The target is a phage tail protein from Comamonadaceae, or possibly one domain of it. Its binding site consists mostly of β-strands, with neighbouring loops.

Target sequence: MACASQTIRVSTVVFNGINHTPVNKTALIKLGGEVASDGVTDNKGRWFGTTTVEPAEIEFEFPLTVDFNPDNYRGQCGDLMFLTVEGMSYLSTNAQLSAGIEVKDSEGKVKLTFKGDAAVVY

Starting design, a 74-residue helical minibinder: SLRRQRRVRRLMKEMAREFNLSREDAAIAVMTVVAAFVRAGRPLENEENMQRLLREAAAKAREMQEEKERAANN

A model of the two together, with the target as the first chain:
Amino acid sequence: MACASQTIRVSTVVFNGINHTPVNKTALIKLGGEVASDGVTDNKGRWFGTTTVEPAEIEFEFPLTVDFNPDNYRGQCGDLMFLTVEGMSYLSTNAQLSAGIEVKDSEGKVKLTFKGDAAVVY
Amino acid sequence: SLRRQRRVRRLMKEMAREFNLSREDAAIAVMTVVAAFVRAGRPLENEENMQRLLREAAAKAREMQEEKERAANN
Repeated sequence: MACASQTIRVSTVVFNGINHTPVNKTALIKLGGEVASDGVTDNKGRWFGTTTVEPAEIEFEFPLTVDFNPDNYRGQCGDLMFLTVEGMSYLSTNAQLSAGIEVKDSEGKVKLTFKGDAAVVY
Repeated sequence: SLRRQRRVRRLMKEMAREFNLSREDAAIAVMTVVAAFVRAGRPLENEENMQRLLREAAAKAREMQEEKERAANN
């Protein structure tokens, strides 16, 4: 049996009920959660990592329109959802802007960057 | 967990079919309710209460879609 390889494409990003259609290939989600870090190695070369919990990190770009209002994002904390064409959903709760809003006027785009709770896949 | 993912995706398909919603609109409605439970720290175990809220969200999404269709015909 042959495995079909498919990339996952983000179709919609929703923040606090506001839908965004991201510019192709600009949506990124780092899921966060438990990772091993700051480990030690014993005298037989075995690595023993300490488990830590990392936040989700999210960024995407979307077209700038006359309806764009930065106040929908500045100082706001809420649910950020990534919906994919393939039907998978990623949810990061308690997400908030982690970098200043970037307006790329020459390209007609806005870039948003968030951090939130480690993402859960549905 | 795969069990939870399958349950949520089944709910999405059911809402899309029952309320004649696009896959995307059903996913938004379902995930909006799921997010509220996650934020509150509530388990998804109370399936009857969650299903009731999901049906309310899907019905509202259907109503909004029907309003758009009426406006487009005017």

At the start, the binder's first helix meets V121 and Y122 at the target's C-terminus. Its second helix crosses a hydrophobic patch formed by target M81, L83 and L91, between the polar target residues T12 and D79. All structures and effects on binding described here come from computational prediction, not from laboratory measurement. Each trial mutates the incumbent, meaning the best design so far, and is compared with it. Mutations always refer to the binder.

Problem: Is the Q5V+R9L+E24T variant better, worse or a tie?

Solution: Far worse, by prediction. In the starting design, binder Q5 rests on target V121 and Y122, binder R9 hydrogen-bonds to the Y122 backbone, and binder E24 bonds to target T12. The variant has no reliable pose. Valine and leucine side chains cannot form hydrogen bonds, which may contribute, but no single mutation can be blamed.

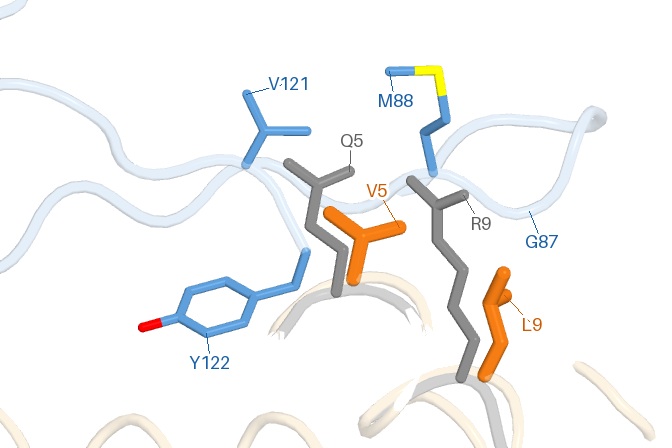
Q5V and R9L laid onto the earlier pose near target G87, M88, V121 and Y122, with old side chains gray, new ones orange and target residues blue. Dashes in these pictures mark polar contacts in a single prediction; only those that persist from model to model count as bonds in the text.

Problem: Can A27R+T32I+V34M+L44I be regarded as beneficial for engaging the target?

Solution: No, it is predicted to be inconsequential. On helix 2, A27 only grazes target L83, whereas arginine lies against target L83 and G87 and hydrogen-bonds to S89 and the T84 and M88 backbones. Binder I32 settles onto target M81, and M34 still meets target Y122. However, binder R4 and loop position 44 lose touch with Y122, so gains and losses may cancel. The starting design stays.

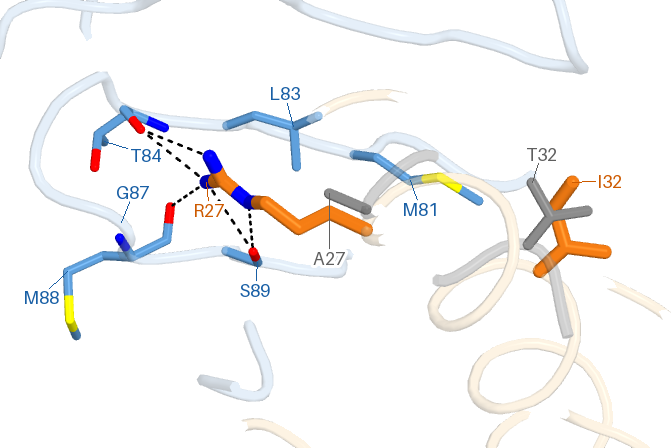
A27R and T32I with target M81, L83, T84, G87, M88 and S89.

Problem: Suppose R39Y is introduced. What happens to binding?

Solution: Predicted binding decreases sharply. R39, on helix 2, forms a salt bridge with target D79 and touches target T93. With tyrosine, the binder cannot be placed with confidence. The lost charge, a bulky ring that fits this polar spot poorly, or both could be responsible.

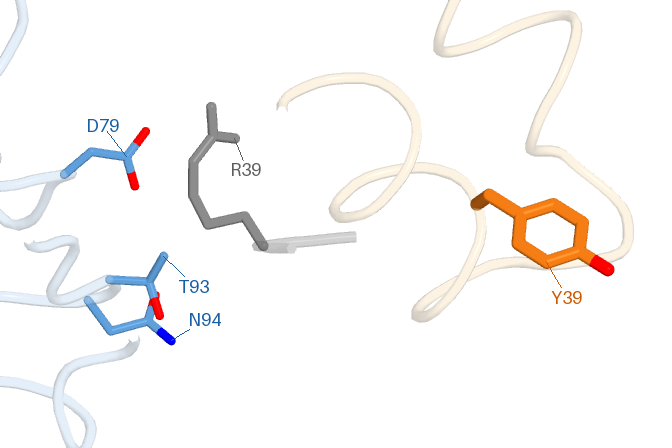
R39Y laid onto the earlier pose, beside target D79, T93 and N94.

Problem: With M12K, would the binder hold the target more firmly?

Solution: Yes, more firmly in the model. M12, on helix 1, hardly reaches target S89. Lysine hydrogen-bonds to S89 and to the backbones of target G87 and Y122, so its amino group apparently satisfies oxygens that methionine cannot. Elsewhere, binder I28 gains contact with target V14, while binder V38 leaves target T93. M12K is carried forward.

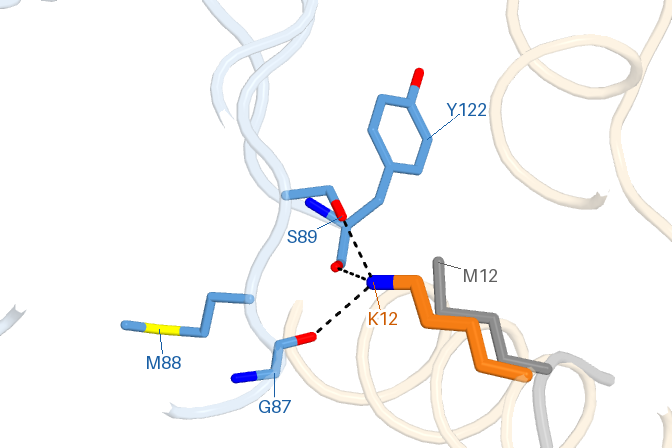
M12K with target G87, M88, S89 and Y122.

Problem: Which tag fits Q5F+E24S+L54R: better, worse or tie?

Solution: Better, by a large predicted margin. Binder F5 keeps glutamine's contacts with target V121 and Y122 and adds M88, plausibly because a broad ring covers this nonpolar surface well. Binder S24 preserves the hydrogen bond to target T12, and position 54, on helix 3, makes no lasting contact before or after. The credit cannot be divided, and all three mutations enter the incumbent.

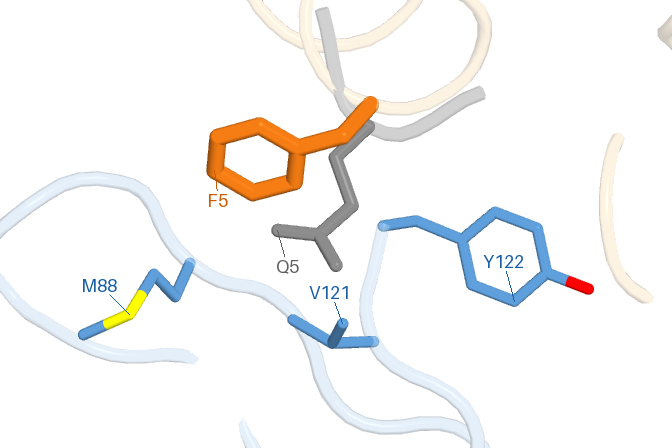
Q5F with target M88, V121 and Y122.

Problem: Does M64I benefit engagement of the target?

Solution: No, the computed result is about the same. Neither methionine nor isoleucine at this helix 3 position steadily touches the target. Binder I28 loses contact with target L83 at no evident cost, and the incumbent stays.

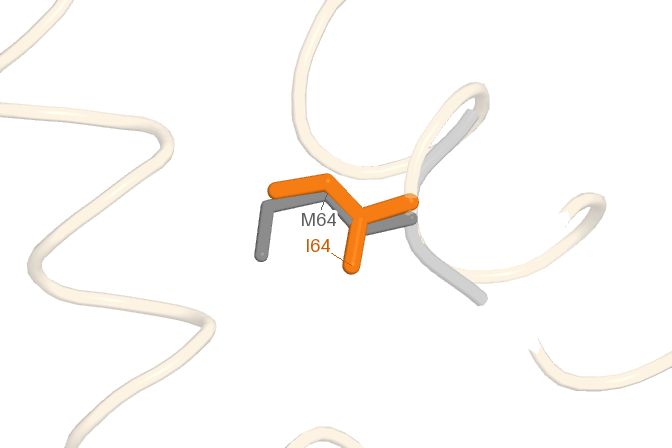
M64I, with no target residue close enough to draw.

Problem: What happens to binding if V8A+R23Q+A35Q+V38A is introduced?

Solution: Binding is expected to decrease greatly, and no dependable pose emerges. In the incumbent, V8 touches target Y122, A35 sits against target D79 and L91, V38 also meets L91, and R23 skims target V85. Shrinking the valines may remove hydrophobic contact, while glutamine may crowd the space alanine occupies. The trial does not separate these effects.

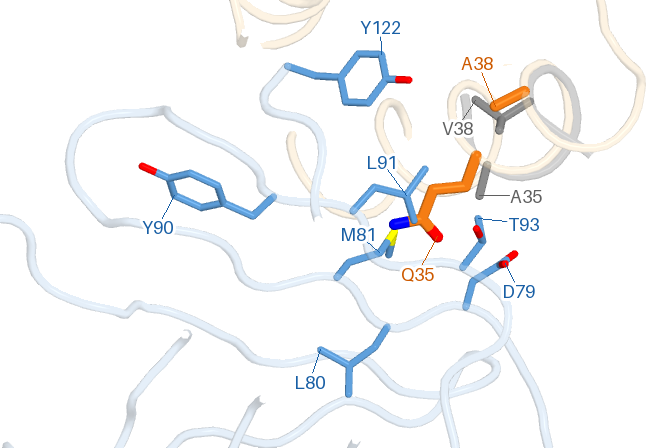
A35Q and V38A laid onto the earlier pose, near target D79, M81, L91 and T93.

Problem: Would A27V give the binder a firmer hold?

Solution: No, the predicted hold is less firm. Alanine just brushes target L83 and S89, and valine makes fuller contact with L83. Yet binder S24 loses its hydrogen bond to target T12, and binder I28 and M31 part from target L83 and L91, respectively. The β-branched side chain may nudge helix 2 out of place.

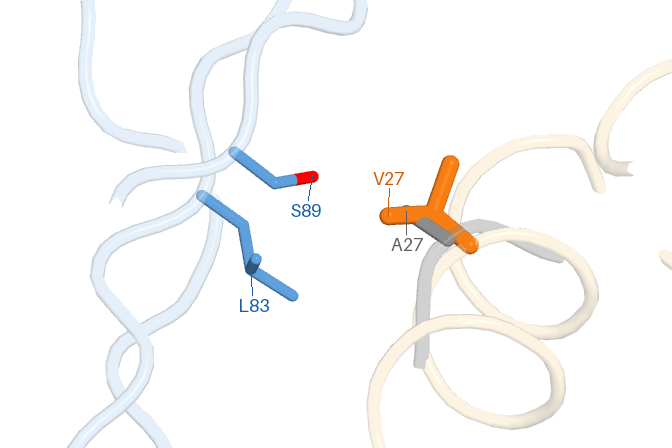
A27V with target L83 and S89.

Problem: Does R4V+M31G+R39F+L44Y rate as better, worse or a tie?

Solution: Much worse in the prediction, with no trustworthy pose. The incumbent's R4 and L44 both touch target Y122, its M31 lies among target M81, S89, L91 and Y122, and its R39 pairs with target D79. Glycine removes a central side chain and phenylalanine cannot form the salt bridge, but any of the four mutations could contribute.

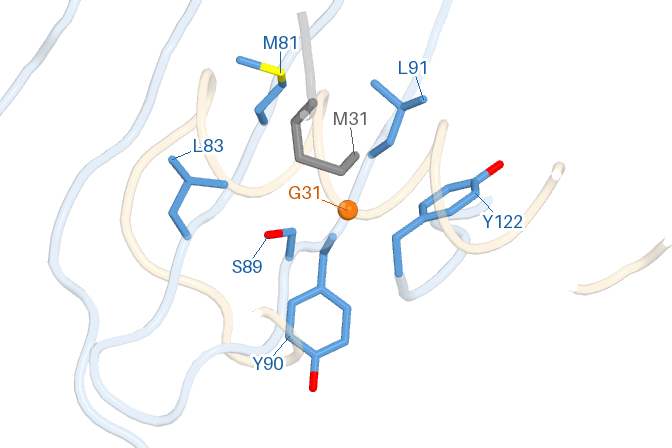
M31G laid onto the earlier pose, facing target M81, L83, S89, L91 and Y122.

Problem: Can S24E+F37L+M50F+A59V be considered beneficial?

Solution: No, it makes little modelled difference and is not kept. Binder position 24 trades its hydrogen bond with target T12 for contact with target S11, suggesting that this bond is dispensable. Binder positions 37, 50 and 59 have no persistent target contact in either design.

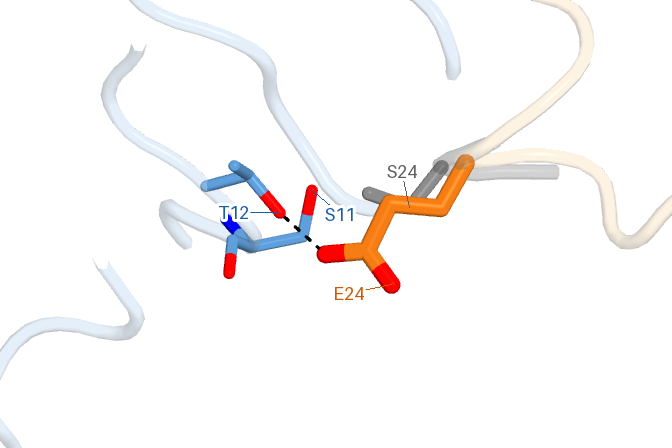
S24E with target S11 and T12.

Problem: Suppose R23K is made. How does binding respond?

Solution: Predicted binding stays put. R23, on helix 2, only skims target V85, and lysine keeps the positive charge without any steady contact. There seems little to lose at this edge, and the incumbent is unchanged.

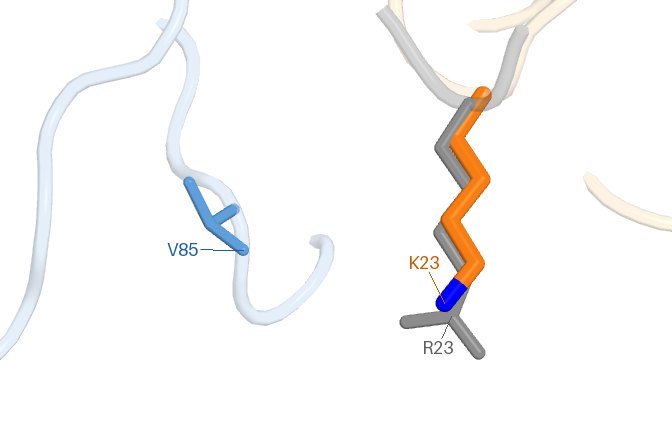
R23K with target V85.

Problem: Would a binder carrying N20D+V34I+R39H+N46R hold on more firmly?

Solution: Yes, a firmer hold is predicted. Binder H39 replaces the salt bridge to target D79 with a hydrogen bond and also touches target T93, so a salt bridge appears not to be essential. Binder I34 meets target Y122 as valine does, loop positions 20 and 46 stay off the interface, and binder M31 loses contact with target L91. No mutation is isolated as the cause, and all four are carried forward.

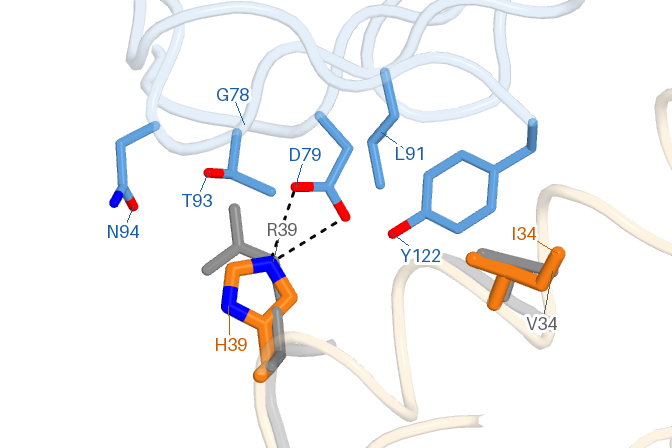
R39H and V34I with target D79, L91, T93 and Y122.

Problem: How should M31H be tagged: better, worse or tie?

Solution: Far worse, as computed. M31 reaches from the middle of helix 2 to target M81, S89 and Y122, and the histidine variant finds no convincing pose. A flexible, nonpolar chain probably moulds to this largely hydrophobic surface in a way that a rigid, polar ring cannot.

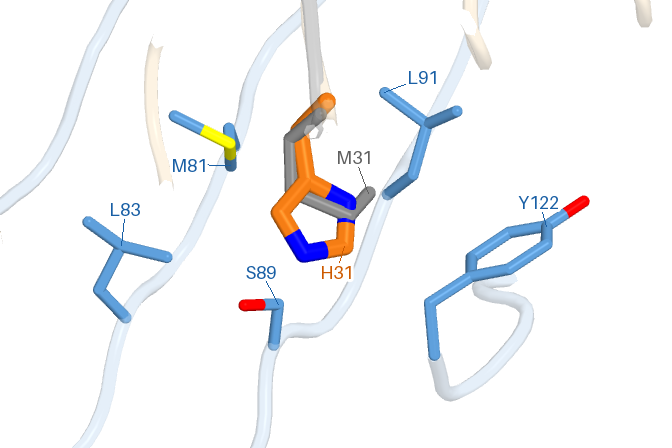
M31H with target M81, L83, S89, L91 and Y122.

Problem: Is F5M+M31I+T32V beneficial for engaging the target?

Solution: No, it is predicted to be strongly detrimental, and the binder's placement becomes uncertain. It removes the F5 ring from target M88, V121 and Y122, replaces the central M31, and alters T32, which grazes target M81. All the new residues are hydrophobic, so shape probably matters too, though the responsible position is unresolved.

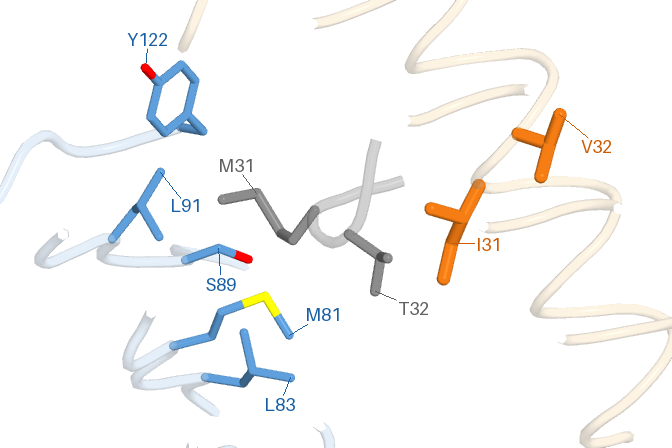
M31I and T32V laid onto the earlier pose, near target M81, L83, S89, L91 and Y122.

Problem: What becomes of binding when R4G is introduced?

Solution: Modelled binding decreases. The incumbent's R4 hydrogen-bonds to the backbone of target V121 and leans on target Y122. Glycine keeps neither interaction, and its flexibility may also loosen the start of helix 1.

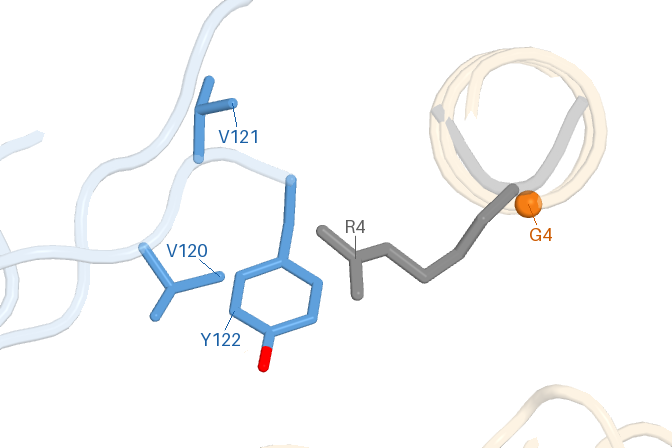
R4G with target V120, V121 and Y122.

Problem: Would A27K tighten the binder's grip?

Solution: No, the expected grip is weaker. Lysine replaces alanine's faint contacts with target L83 and S89 by hydrogen bonds to the backbones of target T84 and V85. The contacts do not explain the decline, but they show that added hydrogen bonds need not improve a design.

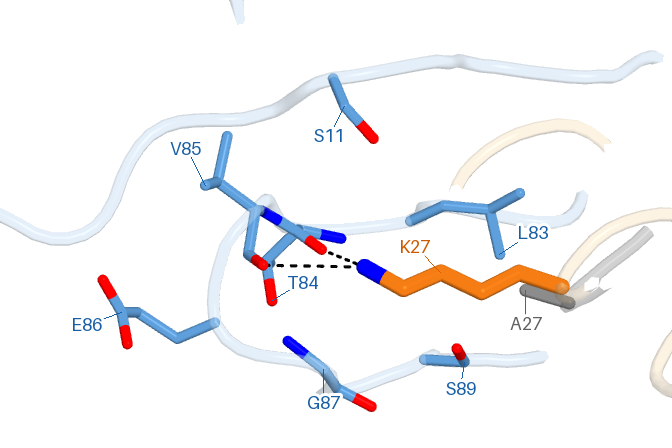
A27K with target L83, T84, V85, E86 and S89.

Problem: On the present incumbent, is M64I better, worse or a tie?

Solution: A predicted tie, as before. This helix 3 position still has no stable contact with the target, and exchanging its nonpolar side chain for another seems to matter little. Methionine stays.

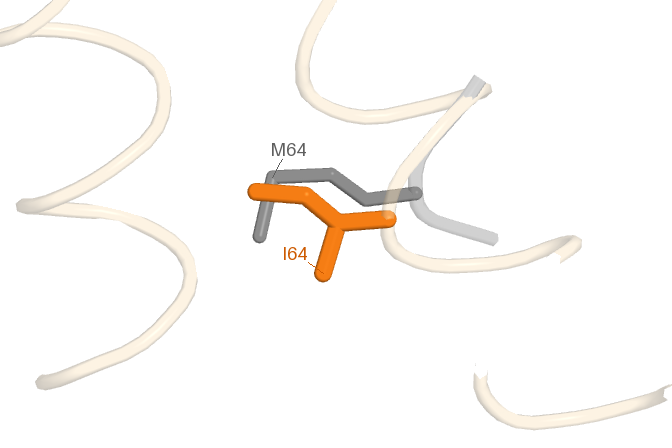
M64I, with no target residue near enough to be shown.

Problem: Can V8R+R9A+I34Y+H39Q be counted as beneficial?

Solution: No, it is highly detrimental in the model, leaving no credible pose. Binder V8 and I34 both lie against target Y122, H39 hydrogen-bonds to target D79, and R9 now only brushes target E86. Arginine and tyrosine may crowd Y122, and glutamine may not reproduce histidine's geometry, but neither idea is tested alone.

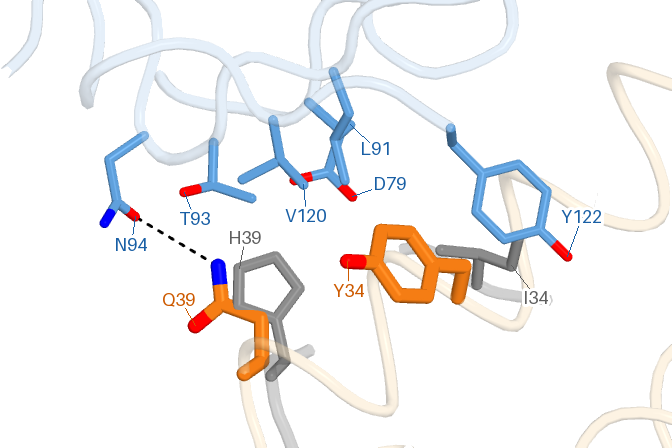
I34Y and H39Q with target D79, L91, T93 and Y122.

The best design overall carries Q5F+M12K+N20D+E24S+V34I+R39H+N46R+L54R. It is predicted to bind far better than the starting design, and its interface is modelled with confidence.

Final sequence: SLRRFRRVRRLKKEMAREFDLSRSDAAIAVMTVIAAFVHAGRPLEREENMQRLRREAAAKAREMQEEKERAANN

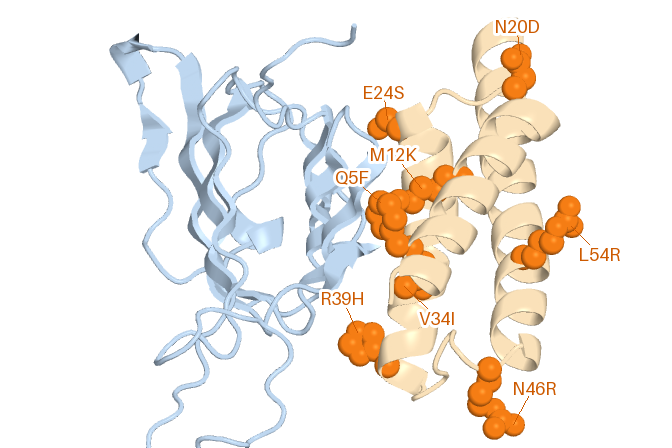
The whole final complex, with the target pale blue, the binder pale orange and side chains that differ from the start as orange spheres.

What does this target want from a binder? The predictions favor surrounding target Y122, here with binder R4, F5, V8, M31, I34 and L44. On helix 1, they favor long hydrogen-bond donors that reach the target backbone: arginine at 4 and lysine at 12, each supported by a single-mutation trial. Phenylalanine at 5 extends the nonpolar contact to target M88, although its gain comes with other mutations.

On helix 2, the favored design has flexible, nonpolar methionine at 31, isoleucine at 28 over target V14 and L83, and small alanine at 35 against target D79 and L91. Valine, isoleucine and methionine all appear acceptable at 34. Binder position 39 is best served by a partner for target D79, either histidine or arginine, while positions 23 and 64 tolerate conservative changes and 24 accepts serine or glutamate.

The predictions argue against glycine at binder position 4, histidine at 31 and tyrosine at 39, and more tentatively against changing several interface side chains to very different sizes at once. At 27, nothing tried beats alanine: valine and lysine do worse, and arginine only ties as part of a group, even though each makes new contacts.